The binder covers a patch of a DUF5615 domain-containing protein made of two helical stretches, the loop between them and the edge of a strand. Methionine and leucine side chains give the patch a nonpolar middle, with lysine, arginine and glutamate around the rim. All structures and outcomes described here are computed, and none has been measured.

Target sequence: MKFLLDANLSPETADFLRRLFFDAKSLIEMGLGGLDDEEVIRLARKEGRAVITFDLDFGEIFYFSDPRQRGGAIVLRLEDQRVENVNAVLEAFLDRWKSKKNLKTLGRKLIILEQDRFRIIS

The starting binder, a nanobody, numbered sequentially along its chain: DVQLQASGGGSVQAGGSLRLSCVASQNVAFIDTVGWYRQVPGSQRERVALIILDYTINAGSVEGRFTISRDNAKNSIYLQMNNLKPEDSAVYYCRAFFGEDYWGQGTQVTVSS

In silico complex, binder last:
């Protein structure tokens, strides 16, 4: 499963996901914090990466913009946005998703991820 | 610690072509993001073209006229500029991002009408 972390997330979270054996890249690590939404969408699609972001509008645009090539998006809705909490929430979610053997479907879902729960949109 | 040396600028009439070169001190194959920017006096440096891994992005104003490329064997990044216009006149800077930004010294492009 491959991820692209939006510029609003710390590159430390990309590092953390890589320690969990996911292929993760951060826009910040790549020097691409200045890309607009369309440019980020094209990059994520070209690379076959699900997007992780705090921005619901961006996550929805990425998910709905091409119904034939829906990309996965995880939109974080957290009060505590410290890196440690973000990492903990992502790890717990990915462990639960992996245990249900649905990892391949994650790359085609819009997920709203909160502190103690998640919702699949559409 | 990447050093970049830009060259290939010059004066040309509108409709002409130029090819800019940027030689890197490090192997550019391991640099995820390389590109060209330009700056007119009194303005901010603006993005012209990027290579991100194997994907390219061009500014809309140069789409179809400029082509960025990379030759890893020569540690070089190129910008082929065709159908040049007076508004393309600027100092062109190559960029490499490797943990931080590295910039070439710039090369002047002047397009006369």
């Amino acid at each position: 499963m491959k991820f692209l972390l939006d510029a609003n997330l710390s590159p430390e979270t990309a590092d953390f996901l890589r320690r969990l054996f996911f292929d993760a890249k951060s826009l910040i690590e790549m020097g691409l914090g200045g890309l607009d939404d369309e440019e980020v969408i094209r990059l994520a699609r070209k690379e076959g990466r699900a997007v992780i972001t705090f921005d619901l509008d961006f996550g929805e645009i990425f998910y709905f913009s091409d119904p034939r090539q829906r990309g996965g998006a995880i939109v974080l809705r957290l009060e505590d946005q410290r890196v440690e909490n973000v990492n903990a929430v992502l790890e717990a979610f990915l462990d639960r998703w992996k245990s249900k053997k649905n990892l391949k479907t994650l790359g085609r879902k819009l997920i709203i991820l909160e502190q103690d729960r998640f919702r699949i949109i559409s | 610690d990447v050093q970049l040396q830009a060259s290939g600028g010059g004066s040309v009439q509108a409709g002409g072509s130029l090819r800019l070169s940027c030689v890197a001190s490090q192997n550019v194959a391991f640099i995820d993001t390389v590109g060209w920017y330009r700056q007119v006096p009194g303005s901010q440096r603006e993005r012209v073209a990027l290579i991100i891994l194997d994907y390219t992005i061009n500014a809309g104003s140069v789409e179809g006229r400029f082509t960025i490329s990379r030759d890893n064997a020569k540690n070089s990044i190129y910008l082929q500029m065709n159908n040049l216009k007076p508004e393309d006149s600027a100092v062109y800077y190559c960029r490499a991002f490797f943990g931080e930004d590295y910039w070439g010294q710039g090369t002047q492009v002047t397009v006369s009408s």

At the start, the binder's CDR2 supplies most of the packing: Ile52 against target Leu32 and Leu43, Leu53 against Met30, Tyr55 against Arg42, Leu43 and Lys46, and Ile57 against Leu35 and Glu39. Binder Phe97 covers target Met30 and Gly31, whose backbones form hydrogen bonds with binder Thr33 and Arg95, respectively. Salt bridges join binder Asp32 to target Lys25 and binder Arg47 to target Glu39. Each replacement below is made in the binder, and each trial is built on and compared with the best design so far.

Trial 1 puts tyrosine in place of Ile57, and predicted affinity falls sharply. Isoleucine rests against target Leu35 and Glu39, whereas the variant cannot be placed on the target with confidence. A long, rigid ring may not fit this spot.

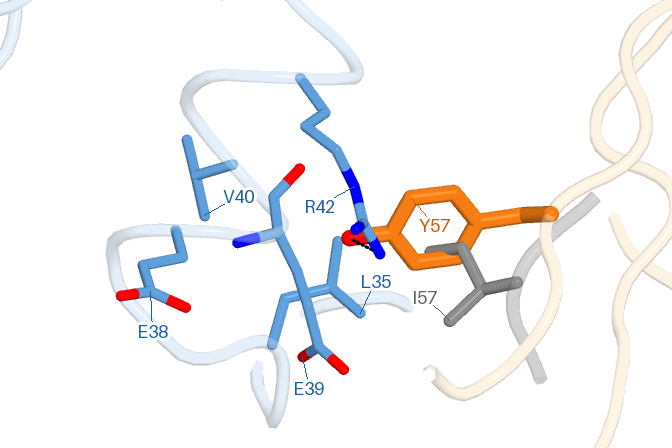
Tyrosine in place of Ile57 near target Leu35 and Glu39, with the old side chain gray, the new one orange and target residues blue. In every panel, a dashed line is a polar contact in that particular model; the text follows the consensus of the predictions, so the two can differ.

Trial 2 tries tryptophan in place of Tyr55, and predicted binding is stronger. Tyrosine's hydrogen bond to target Arg42 goes, but tryptophan still lies against Arg42, Leu43 and Lys46. Covering the leucine and the nonpolar stems of the two basic residues seems to matter more than that bond. Binder Leu53 also reaches target Glu47, while Ile57 loosens from Leu35. Trp55 is carried forward.

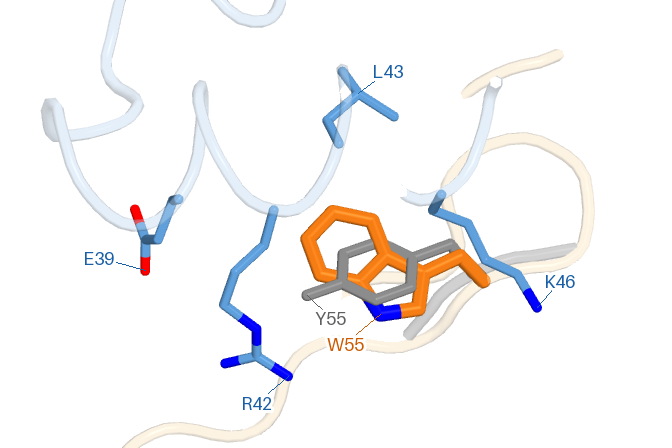
Tryptophan in place of Tyr55, with target Arg42, Leu43 and Lys46.

In trial 3, valine in place of Leu53 and tyrosine in place of Arg95 give a design far inferior by the score. Leu53 touches target Met30 and Glu47, and Arg95 bonds to the Gly31 backbone; the variant has no reliable placement. Shorter reach or loss of the arginine's hydrogen bond could be responsible.

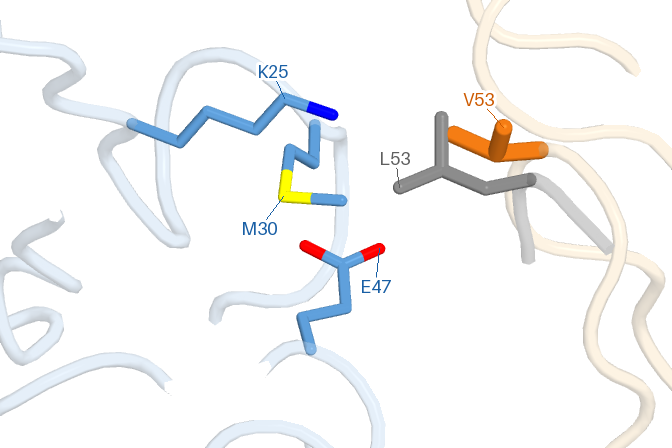
Valine in place of Leu53, with target Lys25, Met30 and Glu47.

With asparagine in place of Thr33, trial 4 has much weaker predicted binding. Both side chains hydrogen-bond to the backbone of target Met30, but binder Leu53 now loses its contact with Met30, and binder Asp54 is no longer close to target Glu47. Asparagine may keep the bond at the cost of shifting the neighboring loop.

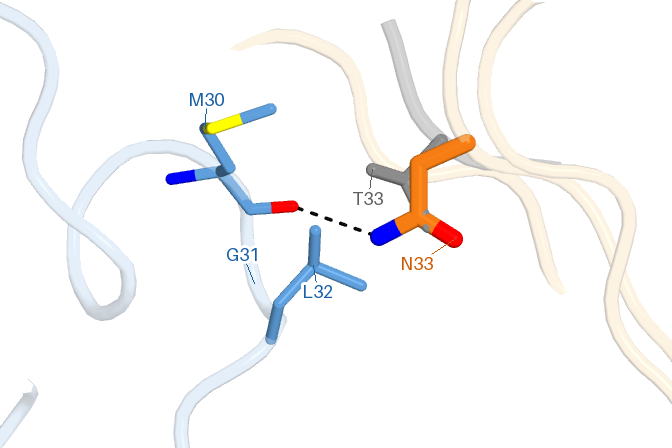
Asparagine in place of Thr33, with target Met30, Gly31 and Leu32.

Trial 5 combines serine in place of Asp54 with glycine in place of Arg95. Predicted affinity drops steeply, and the binding position becomes uncertain. Serine removes a negative charge near target Glu47, which might be expected to help, but glycine removes the side chain that bonds to Gly31. Their effects cannot be separated.

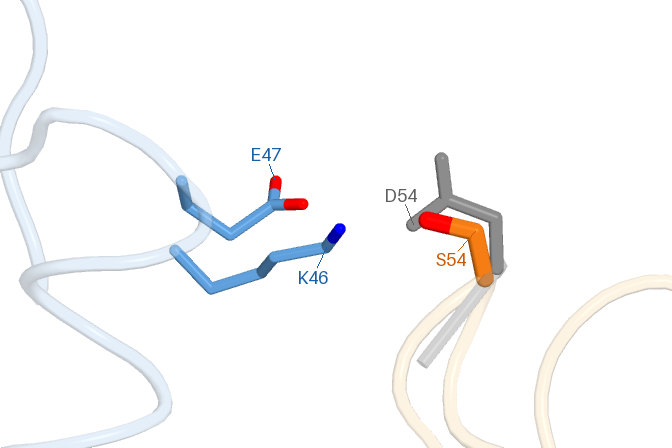
Serine in place of Asp54, laid onto the earlier design's pose, with target Lys46 and Glu47.

Trial 6 introduces lysine in place of Asp54 and arginine in place of Ile57, and the result is greatly inferior by the score. The old residues lie near target Glu47 and, loosely, Leu35 and Glu39. The variant docks differently, with Lys54 against target Leu56, and Arg57 forming a salt bridge with Glu60 and touching Phe64. The added positive charge finds a partner, but in a less favored arrangement.

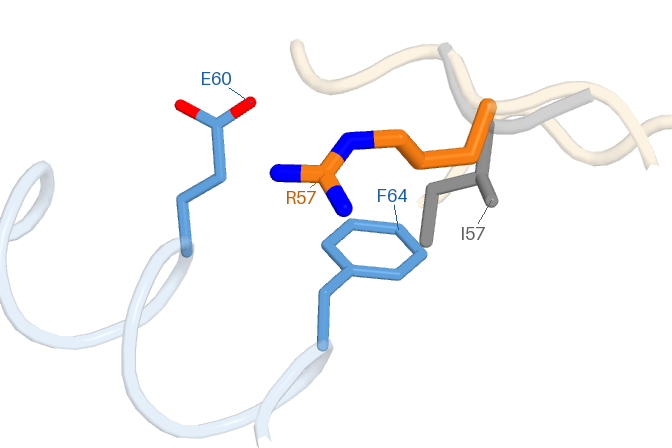
Arginine in place of Ile57, with the old binder laid onto the new pose, beside target Glu60 and Phe64.

In trial 7, threonine in place of Ile57 and leucine in place of Phe97 make predicted binding far weaker. No dependable pose emerges. Ile57 only grazes the target, whereas Phe97 covers target Met30 and Gly31. A flat ring suits the exposed backbone of a glycine, so its loss is a plausible cause, though the more polar threonine may contribute.

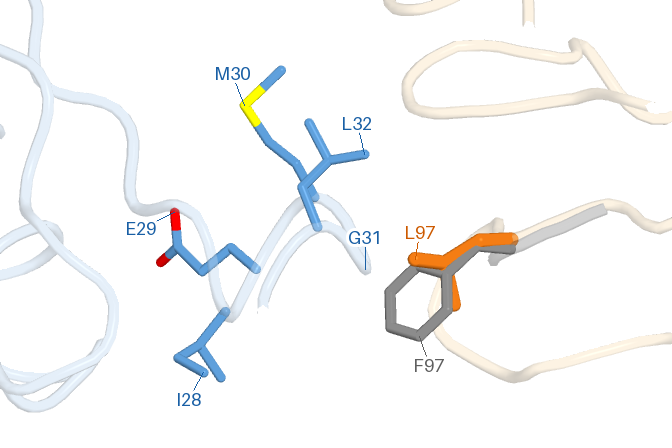
Leucine in place of Phe97, laid onto the earlier design's pose, with target Met30, Gly31 and Leu32.

Trial 8 pairs tyrosine in place of Ile52 with alanine in place of Trp55, and predicted affinity falls a long way. The complex is too uncertain to assign new contacts. Tyrosine may crowd target Leu32, where isoleucine sits, and alanine is probably too small to cover Arg42, Leu43 and Lys46.

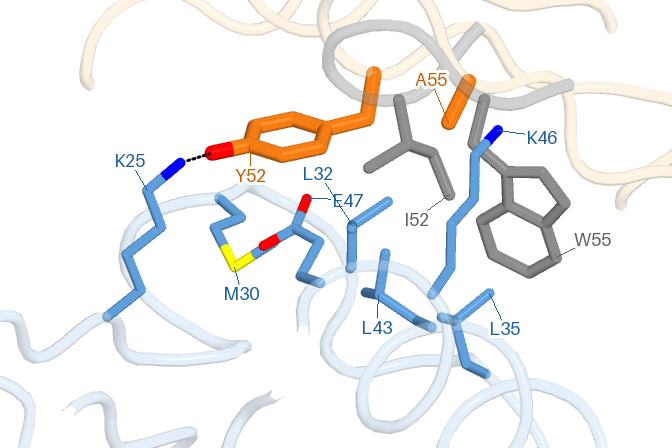
Tyrosine in place of Ile52 and alanine in place of Trp55, with target Leu32, Leu43 and Lys46.

Valine in place of Ile52 and serine in place of Arg95 leave trial 9 far inferior by the score, without a trustworthy pose. Both shorten a contacting side chain, one facing target Leu32 and the other bonded to Gly31. All three variants lacking Arg95 fare badly, which suggests that it matters, although each carries a second replacement.

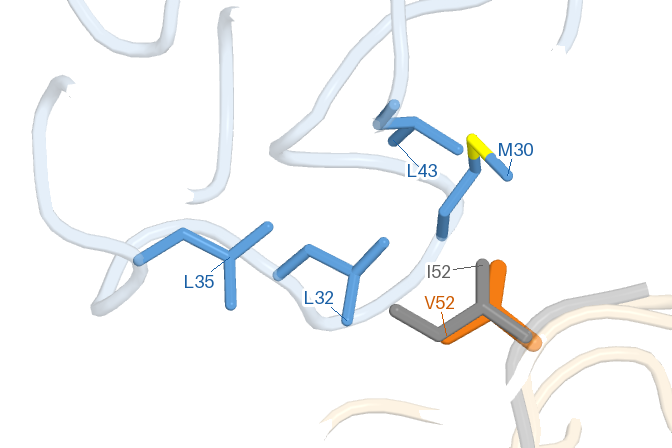
Valine in place of Ile52, with target Met30, Leu32, Leu35 and Leu43.

Trial 10 places proline in place of Leu53 and lysine in place of Asp54. Predicted binding is much weaker, and the binder has no settled position. Lysine could in principle attract target Glu47, but proline restricts the backbone and may distort the loop that brings Leu53 to Met30. Neither can be blamed alone.

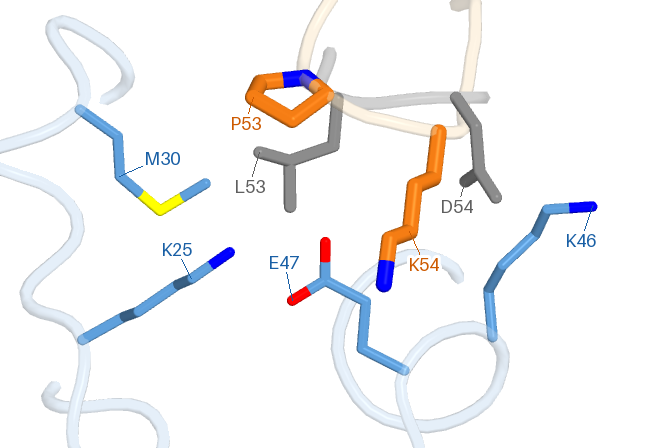
Proline in place of Leu53 and lysine in place of Asp54, with target Met30, Lys46 and Glu47.

For trial 11, with arginine in place of Thr33 and glutamate in place of Asp54, predicted affinity falls heavily. The docking is again uncertain. Arginine is probably too long for threonine's position by the target Met30 backbone, and glutamate keeps a negative charge at the position facing Glu47.

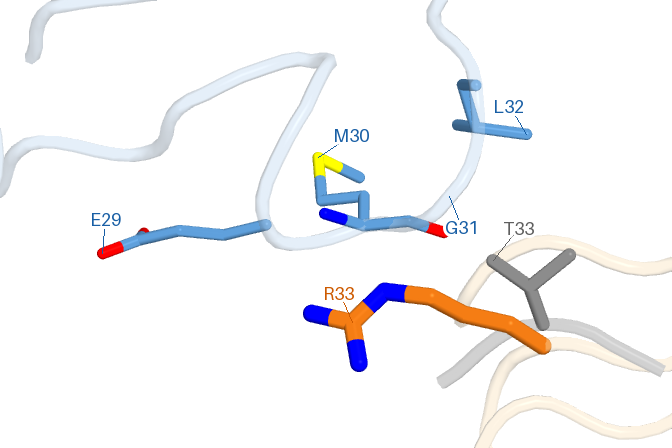
Arginine in place of Thr33, with target Glu29, Met30, Gly31 and Leu32.

Trial 12 tests phenylalanine in place of Trp55, and predicted affinity is about unchanged. The smaller ring meets the same target residues, Arg42, Leu43 and Lys46. Binder Ile57 regains Leu35, and Asp54 is no longer close to Glu47. Tryptophan's full bulk appears unnecessary, but with no clear gain, Trp55 stays.

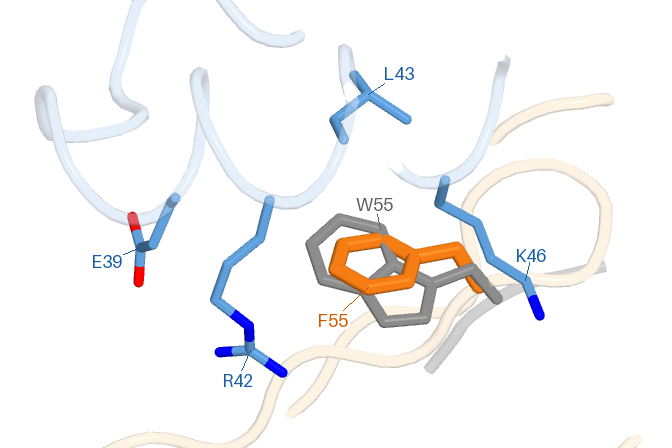
Phenylalanine in place of Trp55, with target Arg42, Leu43 and Lys46.

Trial 13 has tyrosine in place of Asp32 and leucine in place of Ile52, and it is far inferior by the score. No convincing pose is found. Asp32 only brushes target Lys25 in the best design so far, but tyrosine removes a complementary charge, while leucine changes the branching next to Leu32. Either could account for the decline.

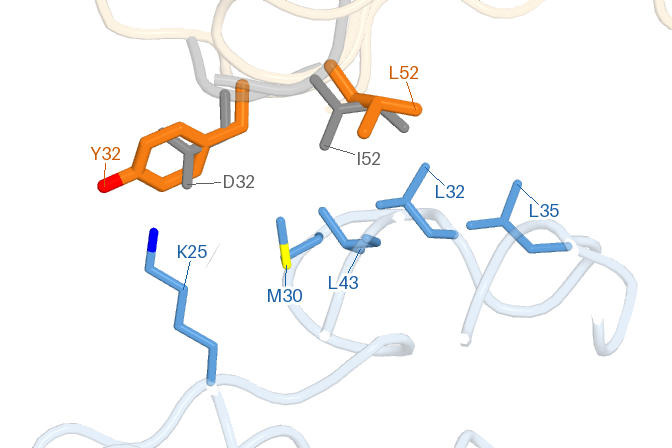
Leucine in place of Ile52 and tyrosine in place of Asp32, with target Lys25, Met30 and Leu32.

In trial 14, tryptophan in place of Asp54 sharply weakens predicted binding. The like-charge pairing with target Glu47 disappears and the ring lies against Lys46, so the contacts do not explain the result. Aspartate may help shape the CDR2 turn, which would fit the poor showing of every variant at this position.

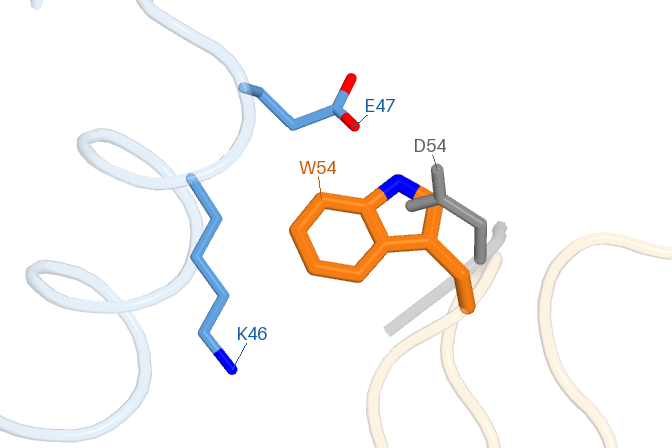
Tryptophan in place of Asp54, with target Lys46 and Glu47.

Trial 15 brings isoleucine in place of Leu53 and leucine in place of Ile57, and predicted affinity rises. Position 53 keeps target Met30 and trades Glu47 for Lys25. Position 57 goes from grazing Leu35 and Glu39 to resting firmly against Glu39. Both replacements preserve size and nonpolar character, so a better fit of shape is the likely reason, though neither is tested alone. Both enter the best design so far.

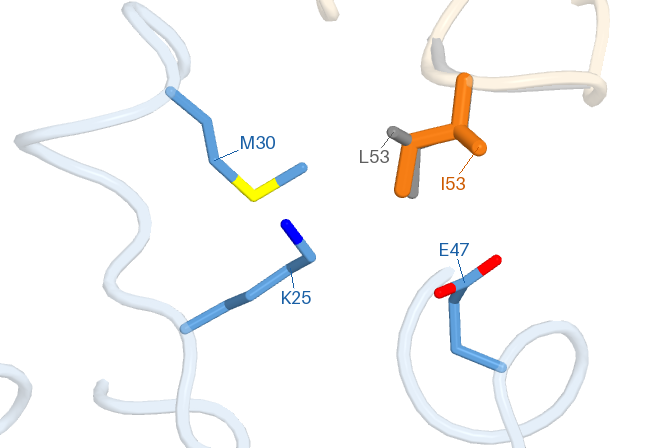
Isoleucine in place of Leu53, with target Lys25, Met30 and Glu47.

With histidine in place of Ile53 and arginine in place of Asp54, trial 16 shows a large fall in predicted affinity. The variant cannot be positioned reliably. Histidine puts a polar ring where isoleucine meets target Lys25 and Met30. Arginine, though opposite in charge to Glu47, would also be near the positive Lys46.

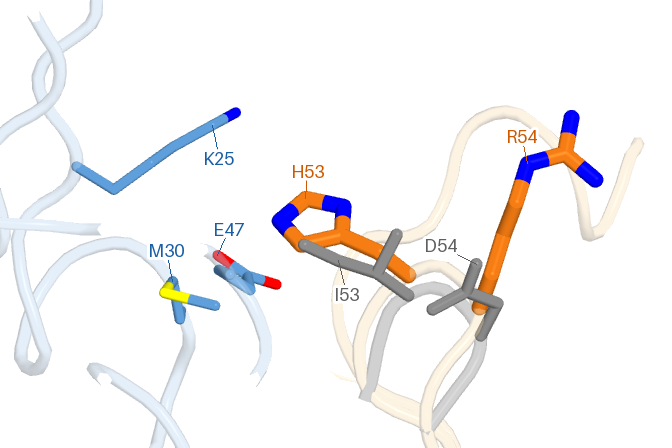
Histidine in place of Ile53 and arginine in place of Asp54, with target Lys25, Met30 and Glu47.

Trial 17 uses serine in place of Thr33, and predicted binding is far weaker, with no well-defined pose. Serine retains a hydroxyl that could bond to the target Met30 backbone, but lacks threonine's methyl group. Together with the asparagine result, this suggests that the position needs threonine's branched shape as well as a hydrogen bond.

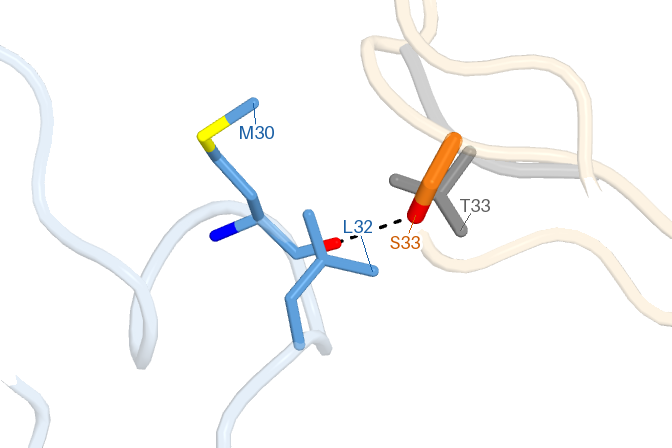
Serine in place of Thr33, with target Met30 and Leu32.

Trial 18 sets isoleucine in place of Val28 and leucine in place of Trp55, giving a design that is superior by the score. Binder position 28 has no persistent target contact before or after. Leu55 keeps target Arg42 and Leu43 but gives up Lys46, while binder Leu57 gains Leu35 and Asp54 is no longer close to Glu47. The smaller side chain may let CDR2 settle more closely, although an indirect contribution from position 28 cannot be excluded. Both replacements are kept.

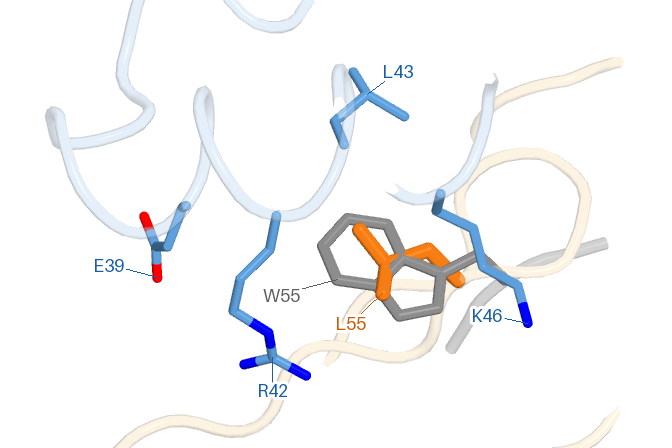
Leucine in place of Trp55, with target Glu39, Arg42, Leu43 and Lys46.

The best design overall is that of trial 18: DVQLQASGGGSVQAGGSLRLSCVASQNIAFIDTVGWYRQVPGSQRERVALIIIDLTLNAGSVEGRFTISRDNAKNSIYLQMNNLKPEDSAVYYCRAFFGEDYWGQGTQVTVSS

It differs from the start at binder Ile28, Ile53, Leu55 and Leu57, and its predicted binding is much stronger. Its confidently modelled interface retains both starting salt bridges and includes a hydrogen bond from the backbone of binder Thr56 to target Arg42.

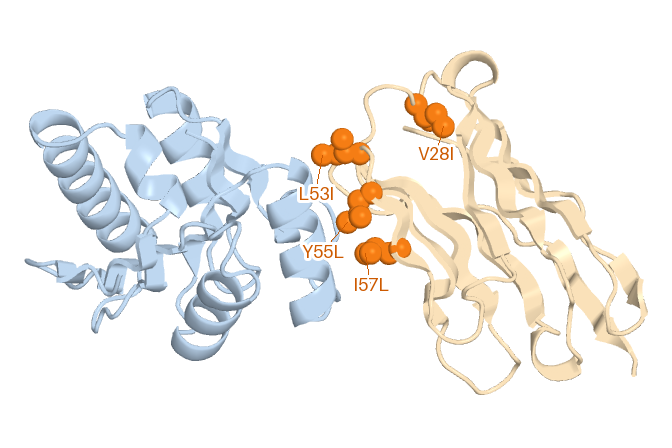
The whole final complex, with the target pale blue, the binder pale orange and side chains that differ from the start as orange spheres.

On this target, the predictions favor medium-sized aliphatic side chains along the binder's CDR2: Ile52 against target Leu32 and Leu43, Ile53 against Lys25, Met30 and Glu47, Leu55 against Arg42 and Leu43, and Leu57 against Leu35 and Glu39. Position 55 also accepts aromatic rings and needs no hydroxyl. Around target Met30 and Gly31, they favor keeping binder Thr33 and Arg95 for backbone hydrogen bonds and Phe97 for cover, with Asp32 and Arg47 matching the charges of target Lys25 and Glu39. The evidence for keeping Asp32, Ile52, Arg95 and Phe97 comes from paired replacements, and Arg47 is untested. The clearest things to avoid are tyrosine at 57, tryptophan at 54, and even similar polar substitutes for Thr33. No variant that removes the charge of Asp54 is predicted to bind better, despite its position near target Glu47.